# A nanobody against a four helix bundle protein from Bacillaceae

The nanobody covers a helical surface on its target, a four helix bundle protein from Bacillaceae. One stretch of this surface presents a tryptophan among charged and aliphatic side chains, and another presents lysines, a small nonpolar patch, a histidine and a tyrosine.

Target sequence: MTIEIDRFRKLNLYKQAIRFTHQVLDWTNENLDEIGRKECVWIRKMAMDIPRSIAKAAAEINVRNKYKKLNRGKEALQKVVPVLKHYGMDDNDLSVELLKLFNGYFGLLNRKKNANRG

Starting nanobody: EVQLVESGGGVVQPGGSLRLSCAASGSISDIAFMAWYRQAPGKQRELVALIYSSGRTNSADSVKGRFTISRVNAKDTVYLQMNSLRPEDTALYYCYMVKVINDDVSDYWGQGTLVTVSS

Predicted starting complex, target first:
Amino acid sequence: MTIEIDRFRKLNLYKQAIRFTHQVLDWTNENLDEIGRKECVWIRKMAMDIPRSIAKAAAEINVRNKYKKLNRGKEALQKVVPVLKHYGMDDNDLSVELLKLFNGYFGLLNRKKNANRG
Amino acid sequence: EVQLVESGGGVVQPGGSLRLSCAASGSISDIAFMAWYRQAPGKQRELVALIYSSGRTNSADSVKGRFTISRVNAKDTVYLQMNSLRPEDTALYYCYMVKVINDDVSDYWGQGTLVTVSS
């Protein structure tokens, strides 16, 4: 069983990733003509990969594989945010918060290797 | 599988110009867009300019009016013309390409070309 702090951080990370994804999907629907179809497909895929990667990481028992899955989500975030900002999508507060949550969870995984009990 | 090779970086004085090239080893006929990103030491990677399959372009505010992205499909090559260069333009410049085929997304990065603007 994961410790309560680990479970709480995973839940909040996932919830904020879902909020970000919905925000991006809604924005692309409203701005399709400006963005273009193929670009929109990529943007939507990057956004959806974030919560998907978190969910896959939650299912991993092996800490190294869990780290790899989480990193895929963080990378998707880092790829898409600059493009969204360029198109003038609203400020990046949620994306900044989301990046902080990813980094916090990576820190938690490192502490678990040090046999820290919760 | 596509490889991207950037060239054209170098050292230039403020106010000078450079032209970066990004040659793709395969067809760029199915691209969604190609882009230039840059990363200065200690800073986050940032978008510089995009060119879409339609030929439409967008540029970051910091380079608008100074940098122009263009594409020559027959050569599978994208260019970044950089004019009126400033010290803050010093960075490693990366070419990035996204292809979308039947909703299957592939992306590719070049290894980067260094631009240094100093007097």

Numbering is sequential along each chain and follows no antibody scheme. At the start, binder F33, Y96, V98 and V105 surround target W42, while binder A32 and V100 rest against target K38. In CDR2, Y52 meets target E39 and N58 meets target H86, and in CDR3, D107 pairs with target K79.

All structures and statements about binding here come from computation, not experiment. Each trial changes the template, meaning the best binder so far, and is compared with it.

## The CDR2 aromatic and the CDR3 tip

Trial 1 makes I31->V and Y52->F, and predicted binding is improved. In CDR1, I31 only grazes target K38, and valine has no stable contact. In CDR2, the tyrosine lies against target E39, whereas phenylalanine settles against target V83, H86 and Y87. Losing the hydroxyl plausibly suits this less polar patch, although the trial does not separate the changes. Both enter the template.

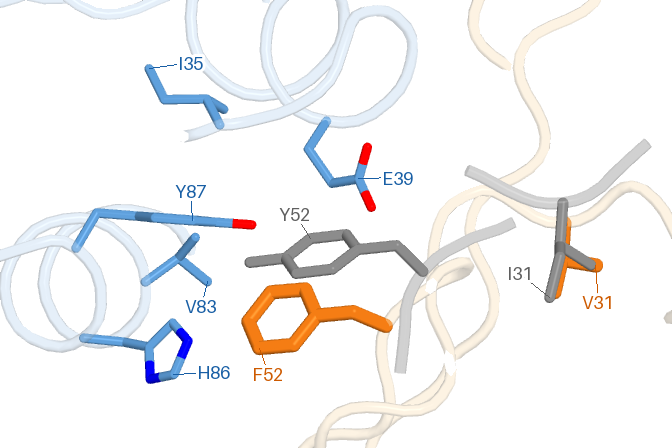
Y52->F and I31->V with target I35, E39, V83, H86 and Y87, showing old side chains in gray, new ones in orange and target residues in blue. Here and below, any dashes link polar atoms that lie close in one sampled model; the text follows the consensus of the predictions, so the two can differ.

Trial 2 combines R56->N, V100->I and D103->N, and the design ranks worse. Binder position 56 loses a marginal contact with target H86. Isoleucine keeps the valine's contacts with target K38 and V41 and also reaches W42. Neutral N103 gives up the salt bridge to target R37 and only brushes V41. Crowding at 100 or the lost charge could be responsible, and the template is kept.

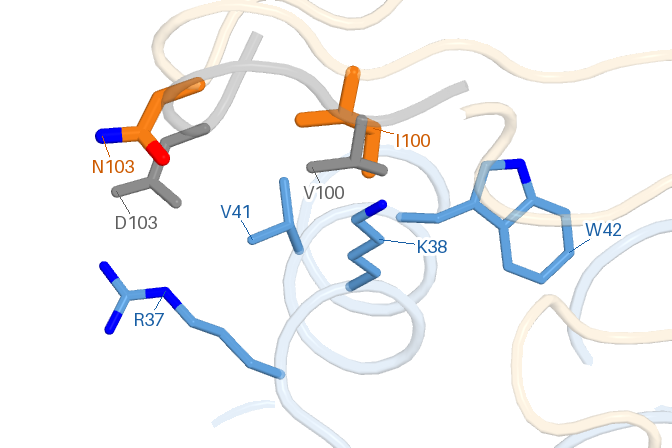
V100->I and D103->N with target R37, K38, V41 and W42.

With F33->P, N58->S and D103->E in trial 3, predicted binding is essentially unchanged. Proline still meets target W42 from CDR1. Serine stays against target H86 but lacks the asparagine's hydrogen bond, and E103 trades the salt bridge to target R37 for faint contact with R37 and V41. Either these polar links matter little or the changes offset one another. None is carried forward.

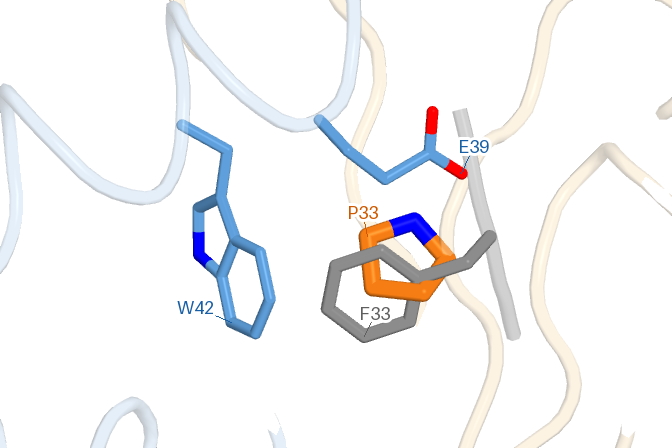
F33->P with target E39 and W42.

Trial 4 pairs V100->L with D103->N, and predicted affinity falls sharply. In the template, these positions engage target K38, V41 and R37, but the variant cannot be placed reliably, so its contacts offer no explanation. Since D103->N also occurs in the milder loss of trial 2, leucine may fit poorly where the compact valine sits. The pair is discarded.

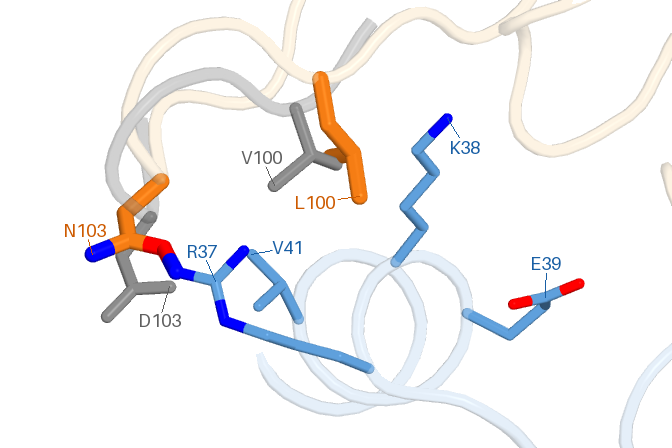
V100->L and D103->N with target R37, K38, E39 and V41.

## Around target W42 and K79

In trial 5, R56->Q and Y96->F leave the ranking about the same. Glutamine drops the arginine's faint contact with target H86. The ring at binder position 96 shifts its contact from target K79 to W42, and framework Q44 loses a hydrogen bond to target K74. Either aromatic residue seems acceptable at the base of CDR3, and the template stays as it is.

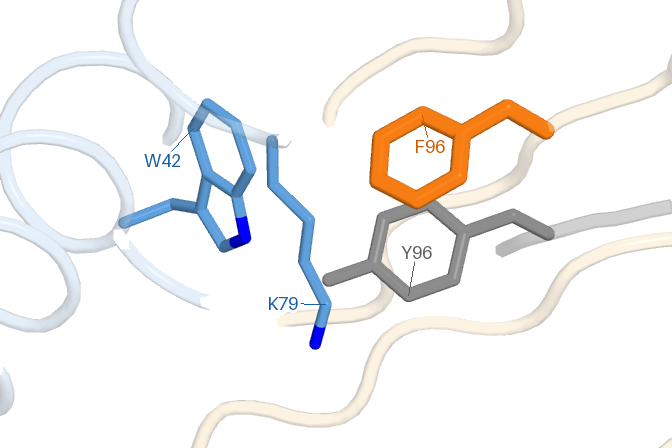
Y96->F with target W42 and K79.

Trial 6 makes the single change D107->E, and predicted affinity rises. Both acids form a salt bridge with target K79, but glutamate is longer by a methylene group. Elsewhere, binder Q44 moves its hydrogen bond from target K74 to Q78. The added reach may let the charges pair while the rest of the nanobody sits more comfortably. E107 joins the template.

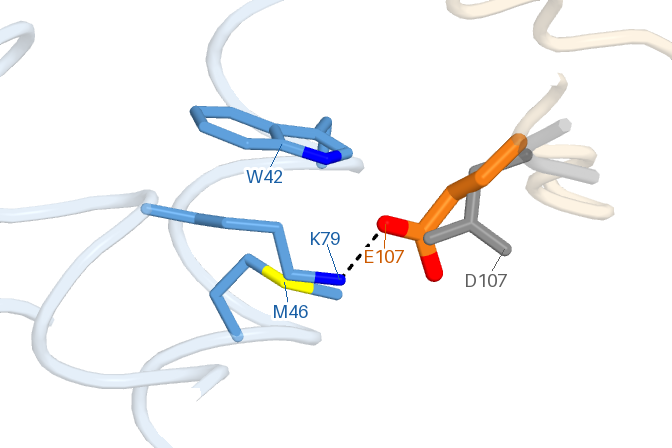
D107->E with target W42, M46 and K79.

Trial 7, with R56->M, N58->Q and V105->Y, underperforms in silico. Methionine lies against target H86, where arginine only skims Y87, and Q58 touches H86 without the former hydrogen bond. Tyrosine at 105 retains target W42 and K45 but exchanges V41 for M46. A large ring may suit this site less well than valine, though the CDR2 changes could share the blame. All are dropped.

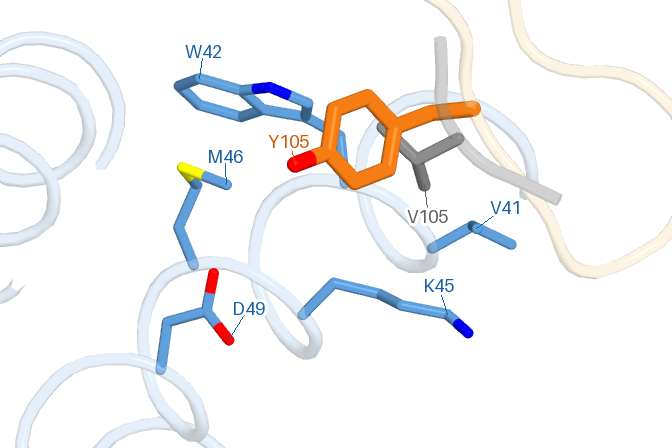
V105->Y with target V41, W42, K45, M46 and D49.

Y96->F appears alone in trial 8, and predicted binding is about unchanged. In this template, the tyrosine touches target W42 and K79 and hydrogen bonds to W42. Phenylalanine keeps only the K79 contact, while binder E107 picks up a hydrogen bond to W42. That replacement may explain why the hydroxyl is dispensable here. The template retains Y96.

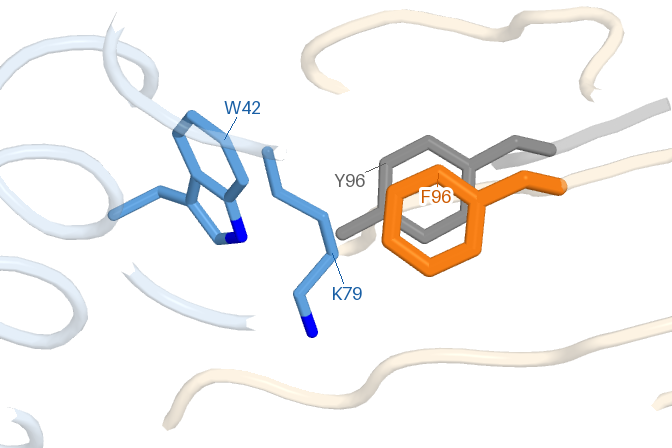
Y96->F with target W42 and K79.

Trial 9 introduces F33->W and F52->L, and predicted affinity is lower. Tryptophan preserves the contact with target W42 and extends to V83. Leucine reaches only target Y87, whereas F52 in this template spans E39, H86 and Y87. Losing the broad aromatic face in CDR2 is a plausible cost, but the added bulk at 33 may also matter. Neither change is kept.

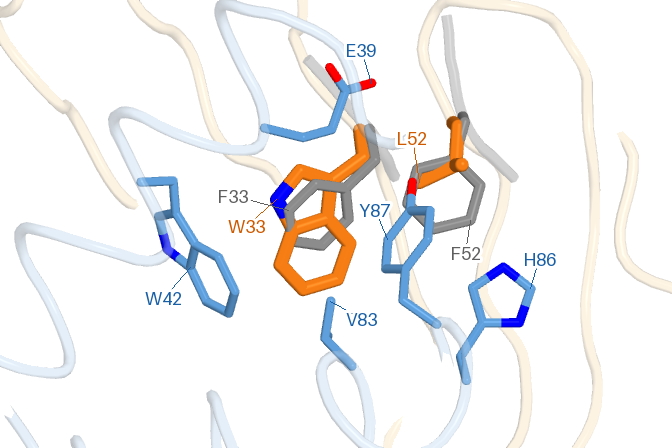
F52->L and F33->W with target E39, W42, V83, H86 and Y87.

## The charged rim and the H86 patch

Trial 10 brings together D30->N, R56->S and D103->E, and it outperforms the template in silico. Binder position 30 goes from a backbone hydrogen bond with target K38 to a glancing contact, and position 56 grazes target H86 instead of Y87. E103 loses the salt bridge to target R37 and only skims R37 and V41, while neighboring binder N102 gains a backbone hydrogen bond to R37. Binder S53 loses its hydrogen bond to target E39, and binder Y96 leaves target K79. These mostly diminished contacts do not readily explain the gain. All three changes are carried forward.

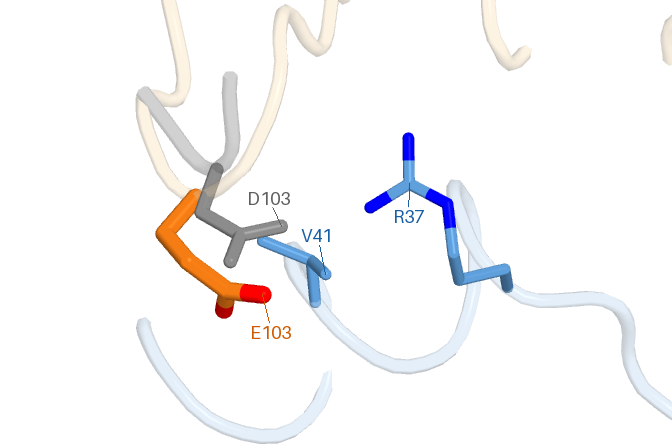
D103->E with target R37 and V41.

Trial 11 makes the reversal E107->D, and predicted binding is greatly reduced. The salt bridge to target K79 survives, but binder Q44, N58 and Y96 lose their hydrogen bonds to target Q78, H86 and W42, respectively, while binder S53 regains its bond to target E39. The shorter acid may hold K79 only by shifting the whole nanobody. As in trial 6, length matters even at equal charge, and E107 stays.

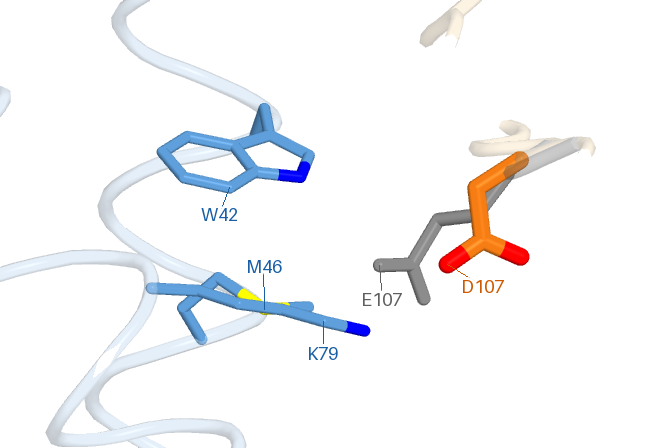
E107->D with target W42, M46 and K79.

After F52->Y and S56->K in trial 12, the design ranks worse. Tyrosine keeps target E39 and Y87 but loses V83 and H86, and position 56 exchanges a faint contact with target H86 for one with E34. The result agrees with trial 1 in suggesting that a hydroxyl keeps the ring off the V83 patch, although the lysine may contribute. The template is unaltered.

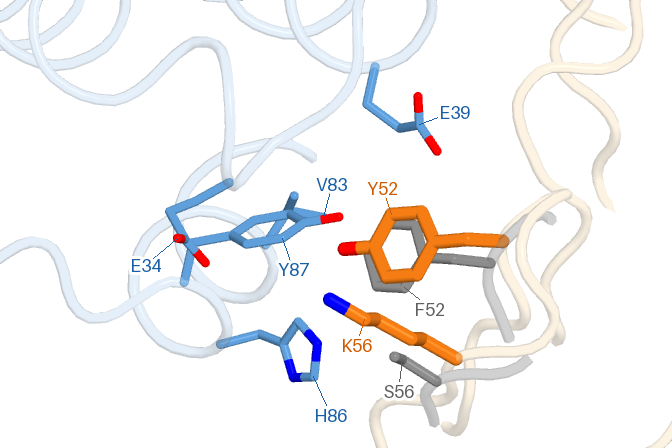
F52->Y and S56->K with target E34, E39, V83, H86 and Y87.

Trial 13 applies V31->L, N58->D and E103->P, and predicted affinity falls. Position 31 still grazes target K38, and aspartate keeps the hydrogen bond and packing with target H86. Proline brushes target V41 but no longer R37, and binder N102 loses its backbone bond to R37, perhaps because proline constrains the loop. Binder Y37 and L50 gain contacts with target K79 and V83, and binder D61 forms a salt bridge with target K85. These additions evidently do not compensate, and the changes are set aside.

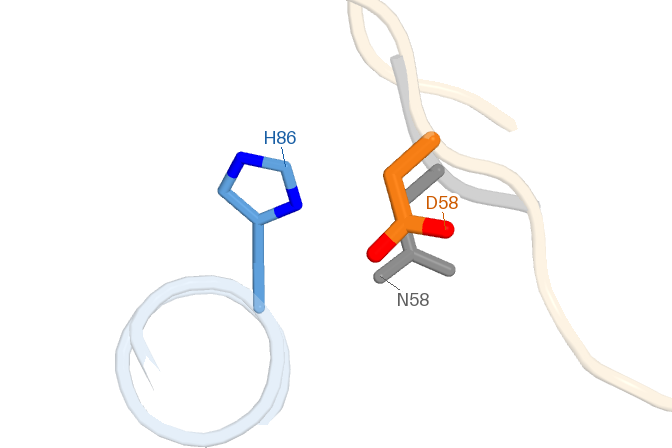
N58->D with target H86.

## CDR1 and CDR3 along the helices

With A32->K and F33->Y, trial 14 ranks far worse. In the template, alanine sits against target K38 and phenylalanine against target W42. The variant yields no dependable arrangement, so its contacts are unknown. A long, positive side chain beside K38 could cause both crowding and repulsion, but the tyrosine's effect cannot be separated from it. Both changes are rejected.

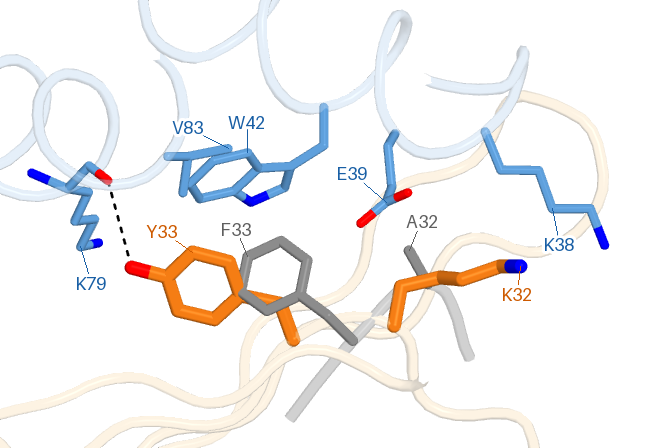
F33->Y and A32->K with target K38, E39, W42, K79 and V83.

In trial 15, N102->Q and E107->V reduce predicted binding. Glutamine preserves the backbone hydrogen bond to target R37, whereas valine loses the salt bridge to target K79 and finds no lasting partner. Binder Y96 gains contact with K79 but loses its bond to target W42, and binder S56 gains a hydrogen bond to target H86. The missing charge pair is the likelier cause, and the template keeps N102 and E107.

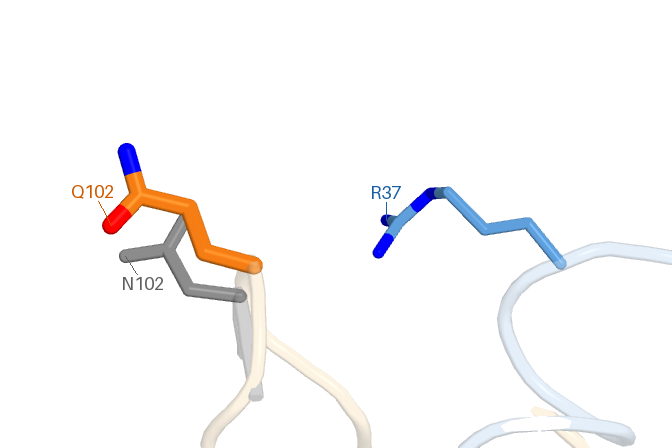
N102->Q with target R37.

Trial 16 makes V105->T alone, and predicted affinity is lower. Threonine resembles valine in shape and touches the same target residues, V41, W42 and K45, but puts a hydroxyl against largely nonpolar surfaces. Binder Y96 and N102 also lose their hydrogen bonds to target W42 and R37. Burying a polar group probably carries a cost and may unsettle CDR3. V105 is retained.

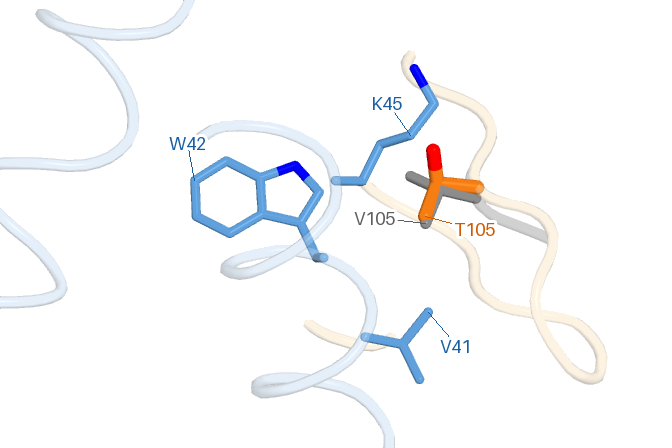
V105->T with target V41, W42 and K45.

Trial 17 restores a starting residue with V31->I, and predicted binding is effectively unchanged. Either side chain makes only glancing contact with target K38, so an extra methyl group has little to act on. Although the template has since changed, this points to Y52->F as the probable source of the gain in trial 1. V31 stays.

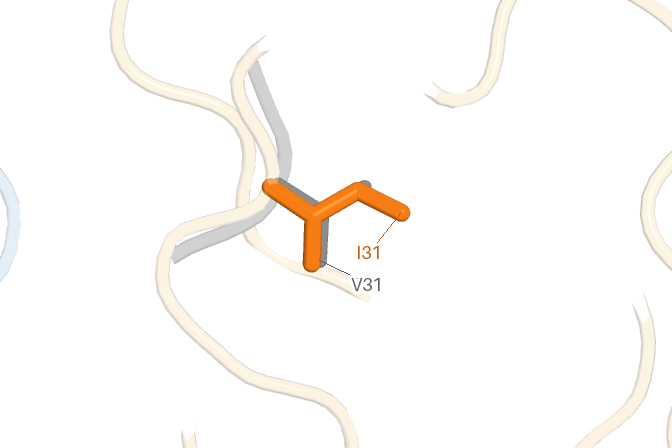
V31->I, with no target residue close enough to be drawn.

## The whole interface

The best design is the template established in trial 10, which carries D30->N, I31->V, Y52->F, R56->S, D103->E and D107->E. It ranks far better than the starting nanobody, and its interface is predicted with moderate confidence.

Final nanobody: EVQLVESGGGVVQPGGSLRLSCAASGSISNVAFMAWYRQAPGKQRELVALIFSSGSTNSADSVKGRFTISRVNAKDTVYLQMNSLRPEDTALYYCYMVKVINEDVSEYWGQGTLVTVSS

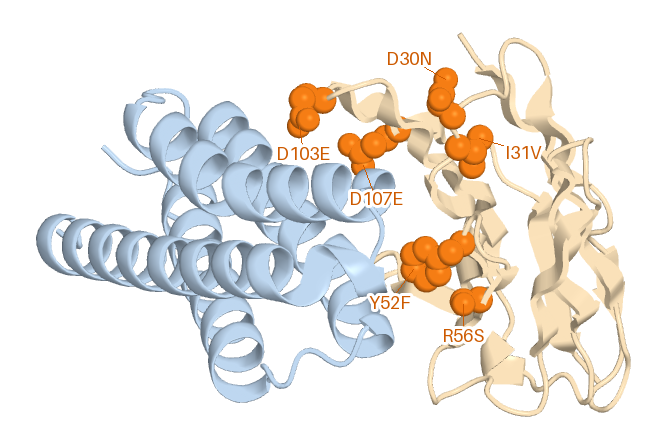
The final complex, with the target in pale blue, the binder in pale orange and side chains that differ from the start as orange spheres.

The predictions favor a binder that surrounds target W42 and V41 with nonpolar side chains, supplied here by F33, V98, V100 and V105. Valine at 105 is preferred to the similarly shaped but polar threonine, while position 96 accepts tyrosine or phenylalanine. The clearest preference is for glutamate at 107, opposite target K79, where the shorter aspartate ranks worse in both direct comparisons. Phenylalanine at 52 appears best suited to target V83, H86 and Y87, although that evidence comes from combined changes.

Around this core, the favored design keeps a small A32 against target K38 and has hydrogen bonds from Q44 to target K74 and Q78 and from N58 to target H86, with a backbone bond between N102 and target R37. Binder position 31 takes valine or isoleucine, and neither an arginine at 56 nor a salt bridge from 103 seems necessary. The predictions argue against shortening the acid at 107 or adding polarity at 105. Less certainly, because other changes accompany them, they also disfavor removing the charge at 107, enlarging 100 or 105, and placing lysine at 32, a larger aromatic at 33 or proline at 103.